The target is an ASCH domain-containing protein from Bacteria candidate phyla.

Target sequence: MDHVAILNKQWKIIPKLLNRQKTIESRWLKNRSAPWDRVRAGDVVYFKEAGEPVTLRAEVSGVEQYESLTSEKIKEIISLYGGEGKIFLNNPDNLDWFLPKRYCILIFIKNVSEIDPFHIDKLGYGTGAAWMCVGDINAVKKI

Starting antibody Fv, with its heavy (HC) and light (LC) chains each numbered sequentially: VH: QVQLQQPGAEVVKPGASVRLSCKASGYTFTNSAMNWVKQRPGQGLEWIGNIDFRDGFVNHNEKFKSKATLTADTSSSTAYMQLSSLTSDDSAVYYCARHKGFSDLIAYWGQGTTLTVSS VL: DVQMTQSPASLSVSVGETVTITCRASENIGYKLAWYQQKQGKSPQLLVYAVTFLGAGVPSRFSGSGSGTQYSLKINSLQSEDFGSYYCQHINSSNTTFGSGTKLEIK

Predicted complex (target, then binder):
């Protein structure tokens, strides 16, 4: 199954993916939504920055999902998986952004490669989607 | 049950190289990194670096970048560290230590190899 | 690089005493701190992770606390099996550091 991850330009994630520093994509949710229960090891993830073409491809090596998050569980996840190239933390002592979240998906990636750029059609996925479970990338690829 | 098997002792001459091994068993090895840690007699723990079994990517403590070469053989679940240009300062116990799953947490330790660099 | 400084470097104590070991990080490391116990002639063993979480099988007389740059390991009612060396560690897979160490000796 193919996916598209949409990245925040300001965090400069693309270089970190290419140099193998970033090995985890995380999604933190108030409600169960994509990619909850829809991403698995062996799936393919394509990366783009918002407003830019897709430029990277990677393989999912594993997935961990957490539900019914408590502040204690959030602290544990951040300590084990947080930091540069991992789950982003603006302030390592401040968990305020995470506290209202009830679901966490950790997506471990490997074999990151640069690909010829292409644009995608986001029709049907919503304009604010940060993750698209697309099935086949050719179904959303613009010519 | 995770187990990390290391040879108990190695004796080598100054100027030589040695390759230390660490064989992992009892868990999925391709989802974890293997760390190497140095401890000189009566001294603390010093992190050397790690190797990720998923793709062979290596992180080094800068102090050891020219001294230690980390490799892995995923088919045998074995990590290796080659130490070059050995001196008496390299005489130490060398531990391998494994992360818990995909996390950054070092949770499982080998029993260590005592390296003696002696003429 | 984060530097981890422990105090005291060594301590002579009696069974039944309460002991506090401290660890200071050179920068804010949040909850990314672990403690390891190393008995004489043995390999280190995970004791505490994420500041307050006990490792598997670790007795409840051990507790961790702290935040920012200052962290503590407390041992209530010290037992004879608790002496040895204790190390804090910055949880970081790309460039980790261990603390300088604290040796607990029986008085």
């Amino acid at each position: 199954m193919d996916h598209v991850a949409i990245l925040n330009k300001q965090w400069k994630i693309i270089p970190k993916l290419l140099n193998r520093q970033k090995t985890i994509e995380s999604r933190w949710l108030k409600n169960r939504s994509a990619p909850w229960d829809r991403v698995r090891a062996g799936d393919v993830v394509y990366f783009k920055e918002a407003g830019e073409p897709v430029t990277l491809r990677a393989e999912v090596s594993g997935v961990e999902q957490y539900e019914s998050l408590t502040s204690e569980k959030i602290k544990e996840i951040i300590s084990l998986y947080g930091g540069e190239g991992k789950i982003f933390l603006n302030n390592p002592d401040n968990l305020d952004w995470f506290l209202p979240k009830r679901y966490c998906i950790l997506i471990f990636i490997k074999n990151v490669s640069e690909i010829d750029p292409f644009h995608i059609d986001k029709l049907g996925y919503g304009t604010g989607a940060a993750w698209m479970c697309v099935g086949d990338i050719n179904a959303v690829k613009k010519i | 049950q995770v187990q990390l098997q290391q040879p108990g002792a190695e004796v080598v001459k100054p100027g030589a190289s040695v390759r230390l091994s660490c064989k992992a068993s009892g868990y999925t090895f391709t989802n974890s990194a293997m760390n190497w840690v140095k401890q000189r007699p009566g001294q603390g723990l010093e992190w050397i670096g790690n190797i990720d079994f998923r793709d062979g990517f290596v992180n080094h403590n800068e102090k050891f970048k020219s001294k230690a070469t980390l490799t892995a053989d995923t088919s045998s679940s074995t990590a290796y560290m080659q130490l070059s240009s050995l001196t008496s300062d390299d005489s130490a116990v060398y531990y391998c230590a494994r992360h818990k799953g995909f996390s950054d947490l070092i949770a499982y330790w080998g029993q260590g190899t005592t390296l003696t660099v002696s003429s | 690089d984060v530097q981890m400084t422990q105090s005291p470097a060594s301590l002579s104590v009696s069974v039944g005493e309460t002991v506090t070991i401290t660890c200071r990080a050179s920068e804010n490391i949040g909850y990314k701190l672990a403690w390891y116990q190393q008995k004489q002639g043995k390999s280190p063993q995970l004791l505490v992770y994420a500041v307050t979480f006990l490792g598997a099988g670790v007795p409840s007389r051990f507790s961790g606390s702290g935040s920012g740059t200052q962290y503590s390991l407390k041992i209530n009612s010290l037992q004879s099996e608790d002496f040895g060396s204790y190390y804090c560690q910055h949880i970081n897979s790309s460039n980790t550091t261990f603390g300088s160490g604290t040796k607990l000796e029986i008085k």

Every structure and binding outcome here is a computed prediction, and nothing has been measured.

Problem: HC S103 rests on target L80 and Y81, while LC I91 grazes target S79. Is my colleague correct that HC S103T + LC I91Y binds more poorly than the starting design?

Solution: Yes, predicted binding is weaker. T103 keeps the serine's contacts and Y91 hydrogen-bonds to S79, but LC N28 loses its hydrogen bond to target D93 and some HC packing disappears. These losses may outweigh the gain.

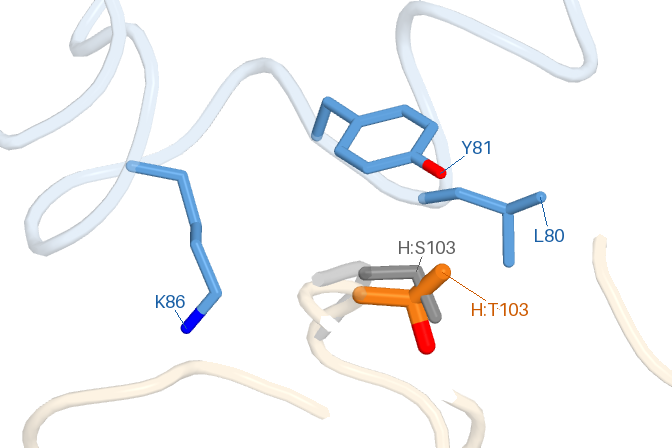
HC S103T near target L80, Y81 and K86, with the old side chain gray, the new one orange and target residues blue. Each close-up shows one of several predicted models, with close polar atoms joined by dashes; the text follows the consensus of the predictions, so the two can differ.

Problem: HC F102 lies against target S61, G62 and F108, and LC F53 against target E72 and E76. Is the effect of HC F102R + LC F53I on affinity positive, negative or null?

Solution: Positive, as predicted, and this variant becomes the current lead. R102 retains only F108 and I53 only E76. Arginine may suit the acidic target E64 nearby, but no salt bridge appears yet, so the contacts leave the gain unexplained.

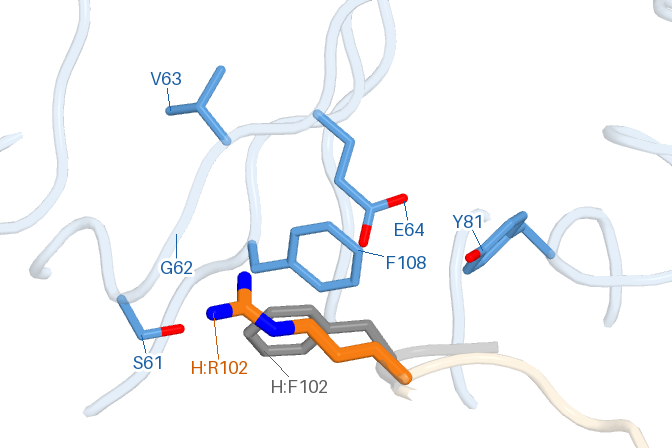
HC F102R beside target S61 to E64, Y81 and F108.

Problem: HC R102 leans on target F108, and LC N92 brushes target E84. Would HC R102K + LC N92P be worth keeping?

Solution: No, predicted binding declines sharply. K102 still meets F108, but P92 has no stable contact. LC S93 gains contact with E84, while LC K32 leaves target S79. Proline may distort its loop, though the lysine could also be responsible.

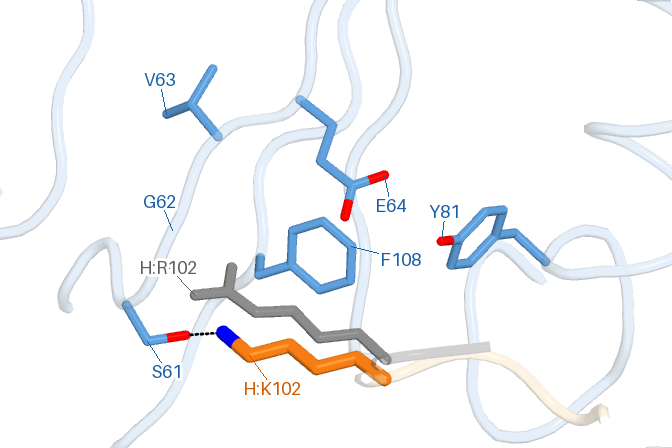
HC R102K beside target S61 to E64, Y81 and F108.

Problem: Framework residue LC Y49 hydrogen-bonds to target E76 and covers target L80, while LC S94 bonds to the backbone of target E84. Describe how LC Y49N + LC S94L binds compared with the current lead.

Solution: It is expected to bind far more weakly, and cannot be placed reliably on the target. Asparagine probably lacks the tyrosine's reach, and leucine has no hydroxyl to offer the E84 backbone.

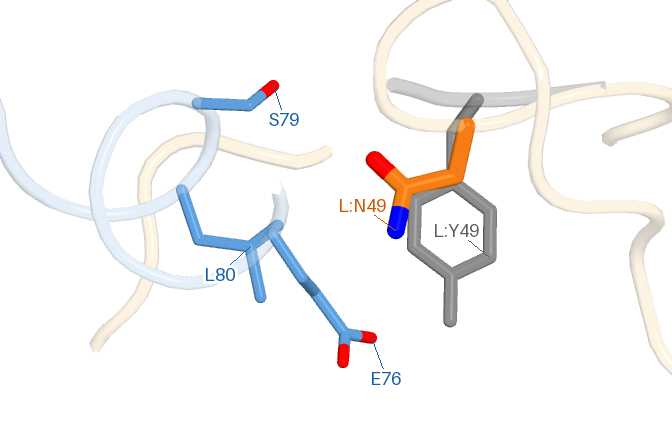
LC Y49N near target E76, S79 and L80.

Problem: HC F57 sits against target R20, and LC S94 bonds to the target E84 backbone. With HC F57D + LC S94H, would binding suffer?

Solution: Yes, modelled binding suffers. D57 forms a salt bridge with R20, but HC D52 switches from R20 to target K86, and H94 only skims E84. The new bridge may simply replace an old one, at the cost of aromatic packing and the serine's hydrogen bond.

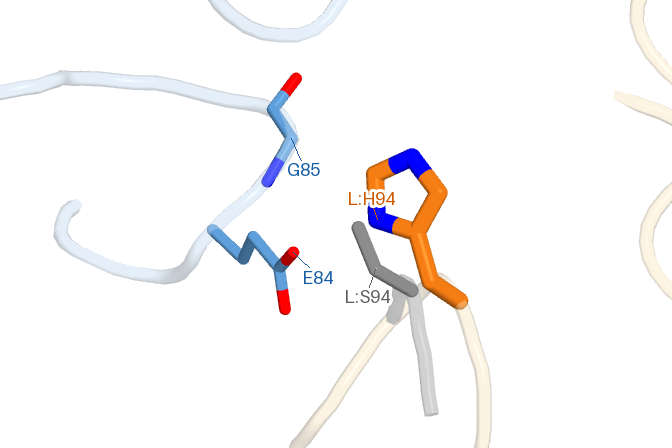
LC S94H near target E84 and G85.

Problem: LC K32 lies on target S79, which LC I91 only just reaches. Can LC K32R + LC I91Y out-bind the current lead?

Solution: Yes, it is predicted to, and it takes over as lead. R32 hydrogen-bonds to the S79 backbone, while Y91 both bonds to and presses against S79. HC R102 now forms a salt bridge with target E64, and LC Y31 regains target L95. The added polar contacts plausibly help, although I91Y also appeared in a weaker variant and cannot take the credit alone.

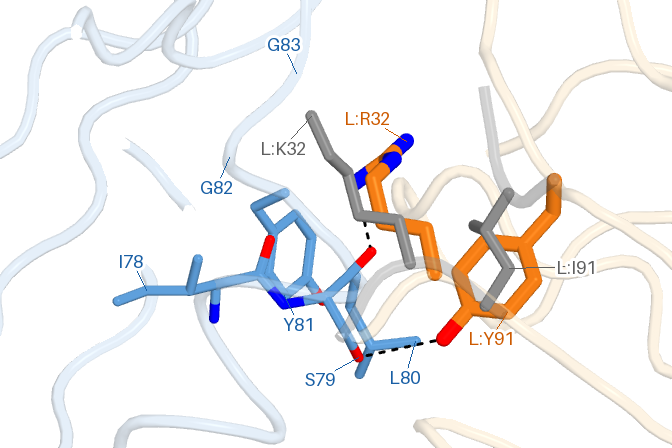
LC K32R + LC I91Y along target I78 to G83.

Problem: HC A33, in the first CDR, makes no lasting target contact, and LC Y91 hydrogen-bonds to target S79. Is it true, as my colleague thinks, that HC A33E + LC Y91H binds more poorly than the current lead?

Solution: No, it is predicted to bind more strongly, and both mutations carry forward. E33 forms a salt bridge with target K86, which loses its bridge to HC D104 and its hydrogen bond to LC S93. HC R102 gains a backbone hydrogen bond with K86, and HC K100 reaches target L80. H91 scarcely meets S79 and LC R32 loses its bond there, suggesting that the benefit comes from the rearrangement around K86.

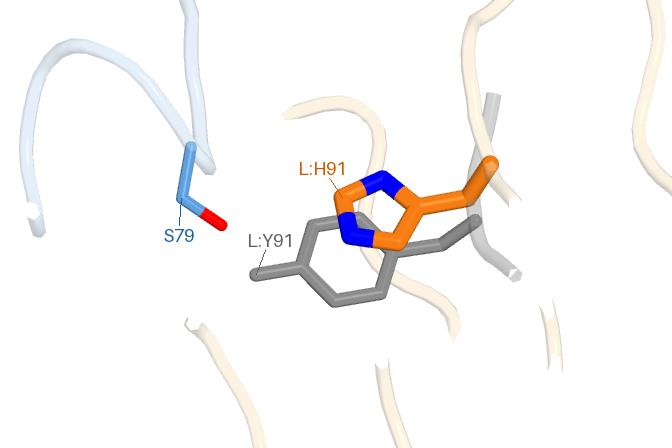
LC Y91H next to target S79.

Problem: HC F57 contacts target R20, and HC S103 nestles against target L80 and Y81. Is the effect of HC F57L + HC S103R positive, negative or null?

Solution: Strongly negative in the prediction, with no dependable binding arrangement. Arginine may be too large for the serine's place and repelled by target K86, while leucine removes the flat ring beside R20.

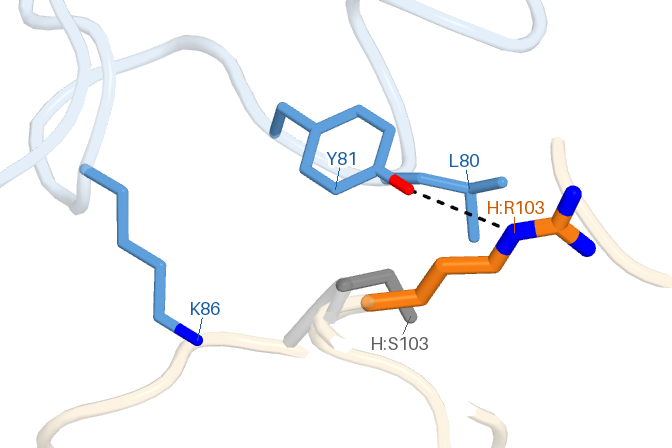
HC S103R near target L80, Y81 and K86.

Problem: HC R102 engages target E64, K86 and F108, while LC A50 lightly touches target E76 and S79. Would HC R102Y + LC A50P be worth adopting?

Solution: No, expected binding falls steeply, and the modelled complex is too uncertain to read contacts from. Tyrosine cannot form the E64 salt bridge, and proline may strain the second LC CDR.

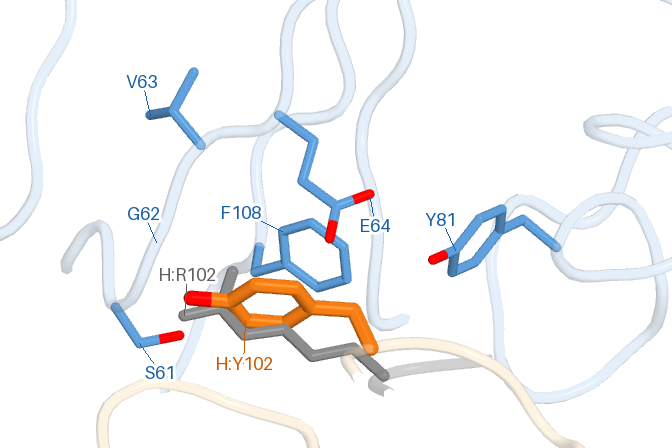
HC R102Y beside target S61 to E64, Y81 and F108.

Problem: HC F57 rests on target R20, and HC R102 pairs with target E64 while touching target F108. Describe how HC F57Y + HC R102F compares with the current lead.

Solution: Its predicted binding is weaker. Y57 stays on R20. F102 keeps the backbone bond with target K86 but shifts toward target T23 and I24, leaving E64 and F108. Its new packing probably fails to make up for the lost charge pair.

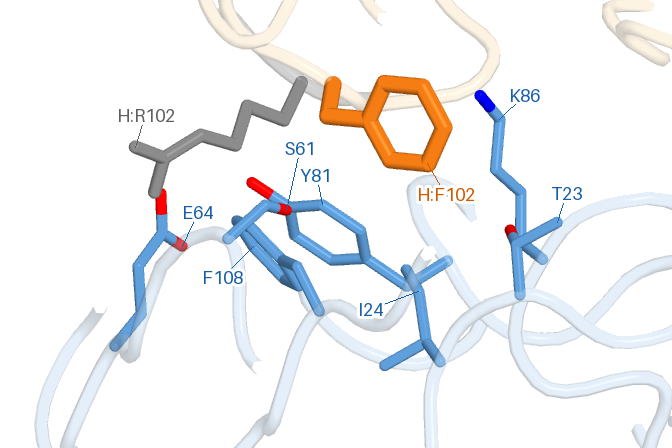
HC R102F among target T23, I24, S61, E64, Y81, K86 and F108.

Problem: HC R102 forms a salt bridge with target E64, and LC Y49 spans target E76 and L80. Would binding suffer with HC R102Y + LC Y49A?

Solution: Yes, severely, according to the prediction. Y102 keeps target K86 and F108 but loses E64, and A49 no longer holds on to the target. Removing polar anchors from both chains at once likely explains the size of the drop.

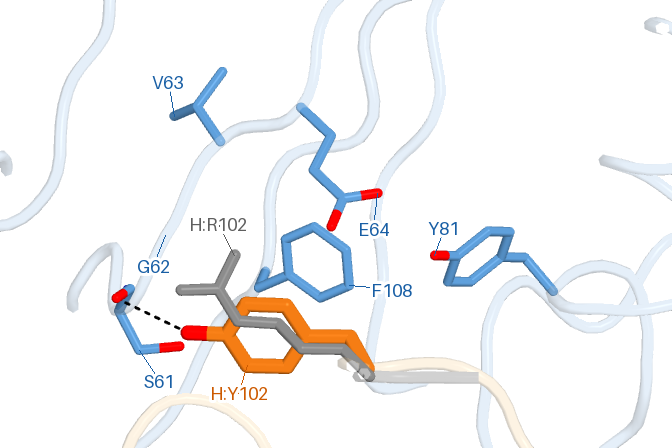
HC R102Y near target S61 to E64, Y81 and F108.

Problem: HC L105 sits on target L80, and LC S94 on target E84. Can HC L105Y + LC S94Q out-bind the current lead?

Solution: No, it is predicted to fall far short, and no credible complex emerges. Both side chains grow, so crowding at either site is a possible cause.

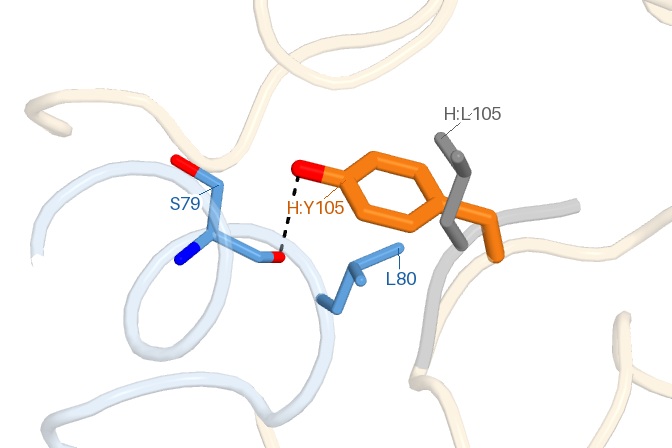
HC L105Y near target S79 and L80.

Problem: HC E33 pairs with target K86, while LC S93 touches target G85 and shares a backbone hydrogen bond with target E84. My colleague expects HC E33W + LC S93I to bind more poorly than the current lead. Do you agree?

Solution: Yes, computed binding is weaker. W33 merely brushes target R20 and K86. I93 lies against G85 and K86 without the backbone bond, and LC S94 leaves E84. Hydrophobic bulk seems a poor substitute for polar partners on this charged loop.

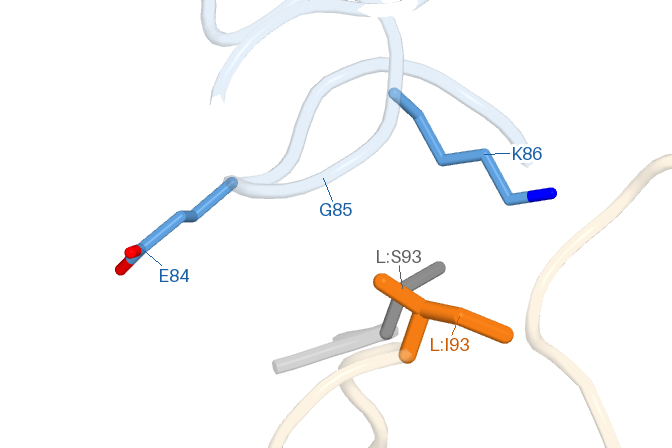
LC S93I near target E84, G85 and K86.

Problem: HC R102 contacts target E64, K86 and F108, whereas LC N95 has no consistent target partner. Is the effect of HC R102P + LC N95S positive, negative or null?

Solution: Negative, as modelled. P102 touches target Y81 and F108 and keeps the backbone bond with K86, while S95 remains out of contact. The missing E64 salt bridge is again the likeliest cause.

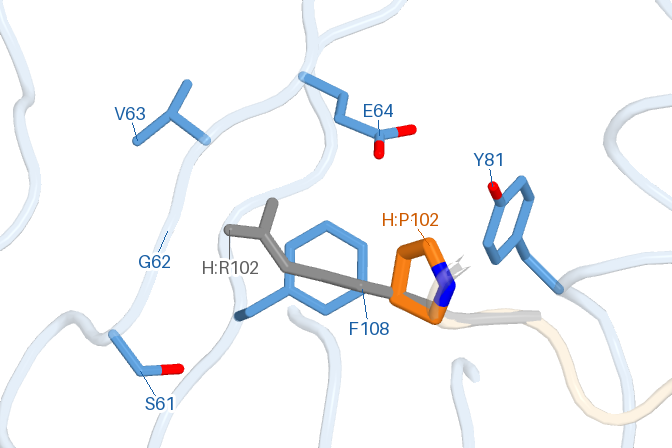
HC R102P beside target S61 to E64, Y81 and F108.

The best design overall carries HC A33E + HC F102R + LC K32R + LC F53I + LC I91H. It is predicted to bind far better than the start, with a confidently modelled interface.

Final sequence: VH: QVQLQQPGAEVVKPGASVRLSCKASGYTFTNSEMNWVKQRPGQGLEWIGNIDFRDGFVNHNEKFKSKATLTADTSSSTAYMQLSSLTSDDSAVYYCARHKGRSDLIAYWGQGTTLTVSS VL: DVQMTQSPASLSVSVGETVTITCRASENIGYRLAWYQQKQGKSPQLLVYAVTILGAGVPSRFSGSGSGTQYSLKINSLQSEDFGSYYCQHHNSSNTTFGSGTKLEIK

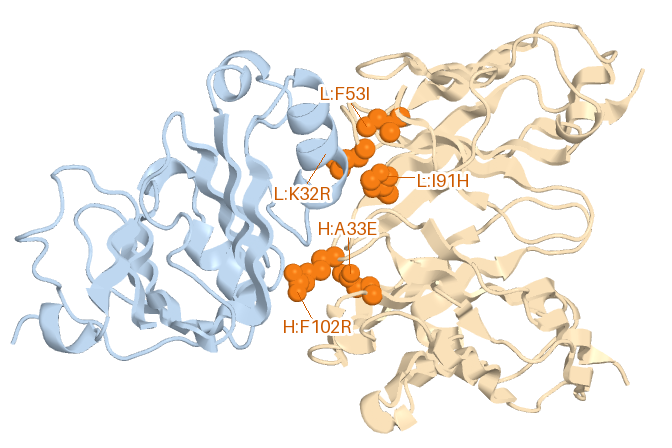
The final complex, with the target pale blue, the binder pale orange and mutated side chains as orange spheres.

The predictions favor matching this target's charges: glutamate at HC 33 for target K86, aspartates at HC 52 and 55 with an aromatic HC 57 around target R20, and arginine at HC 102 for target E64 and F108. Along the target helix from K75 to Y81, they favor a small HC S103 and an aliphatic HC L105 at L80, LC Y31 and R32 at S79, and LC Y49 and I53 at E76. Small, polar serines at LC 93 and 94 suit the target loop at E84 and G85.

They disfavor variants that replace HC R102, shorten LC Y49, enlarge HC 103, HC 105, LC 93 or LC 94, or put proline into these CDRs. Because the mutations came in pairs, each single-position preference remains an inference.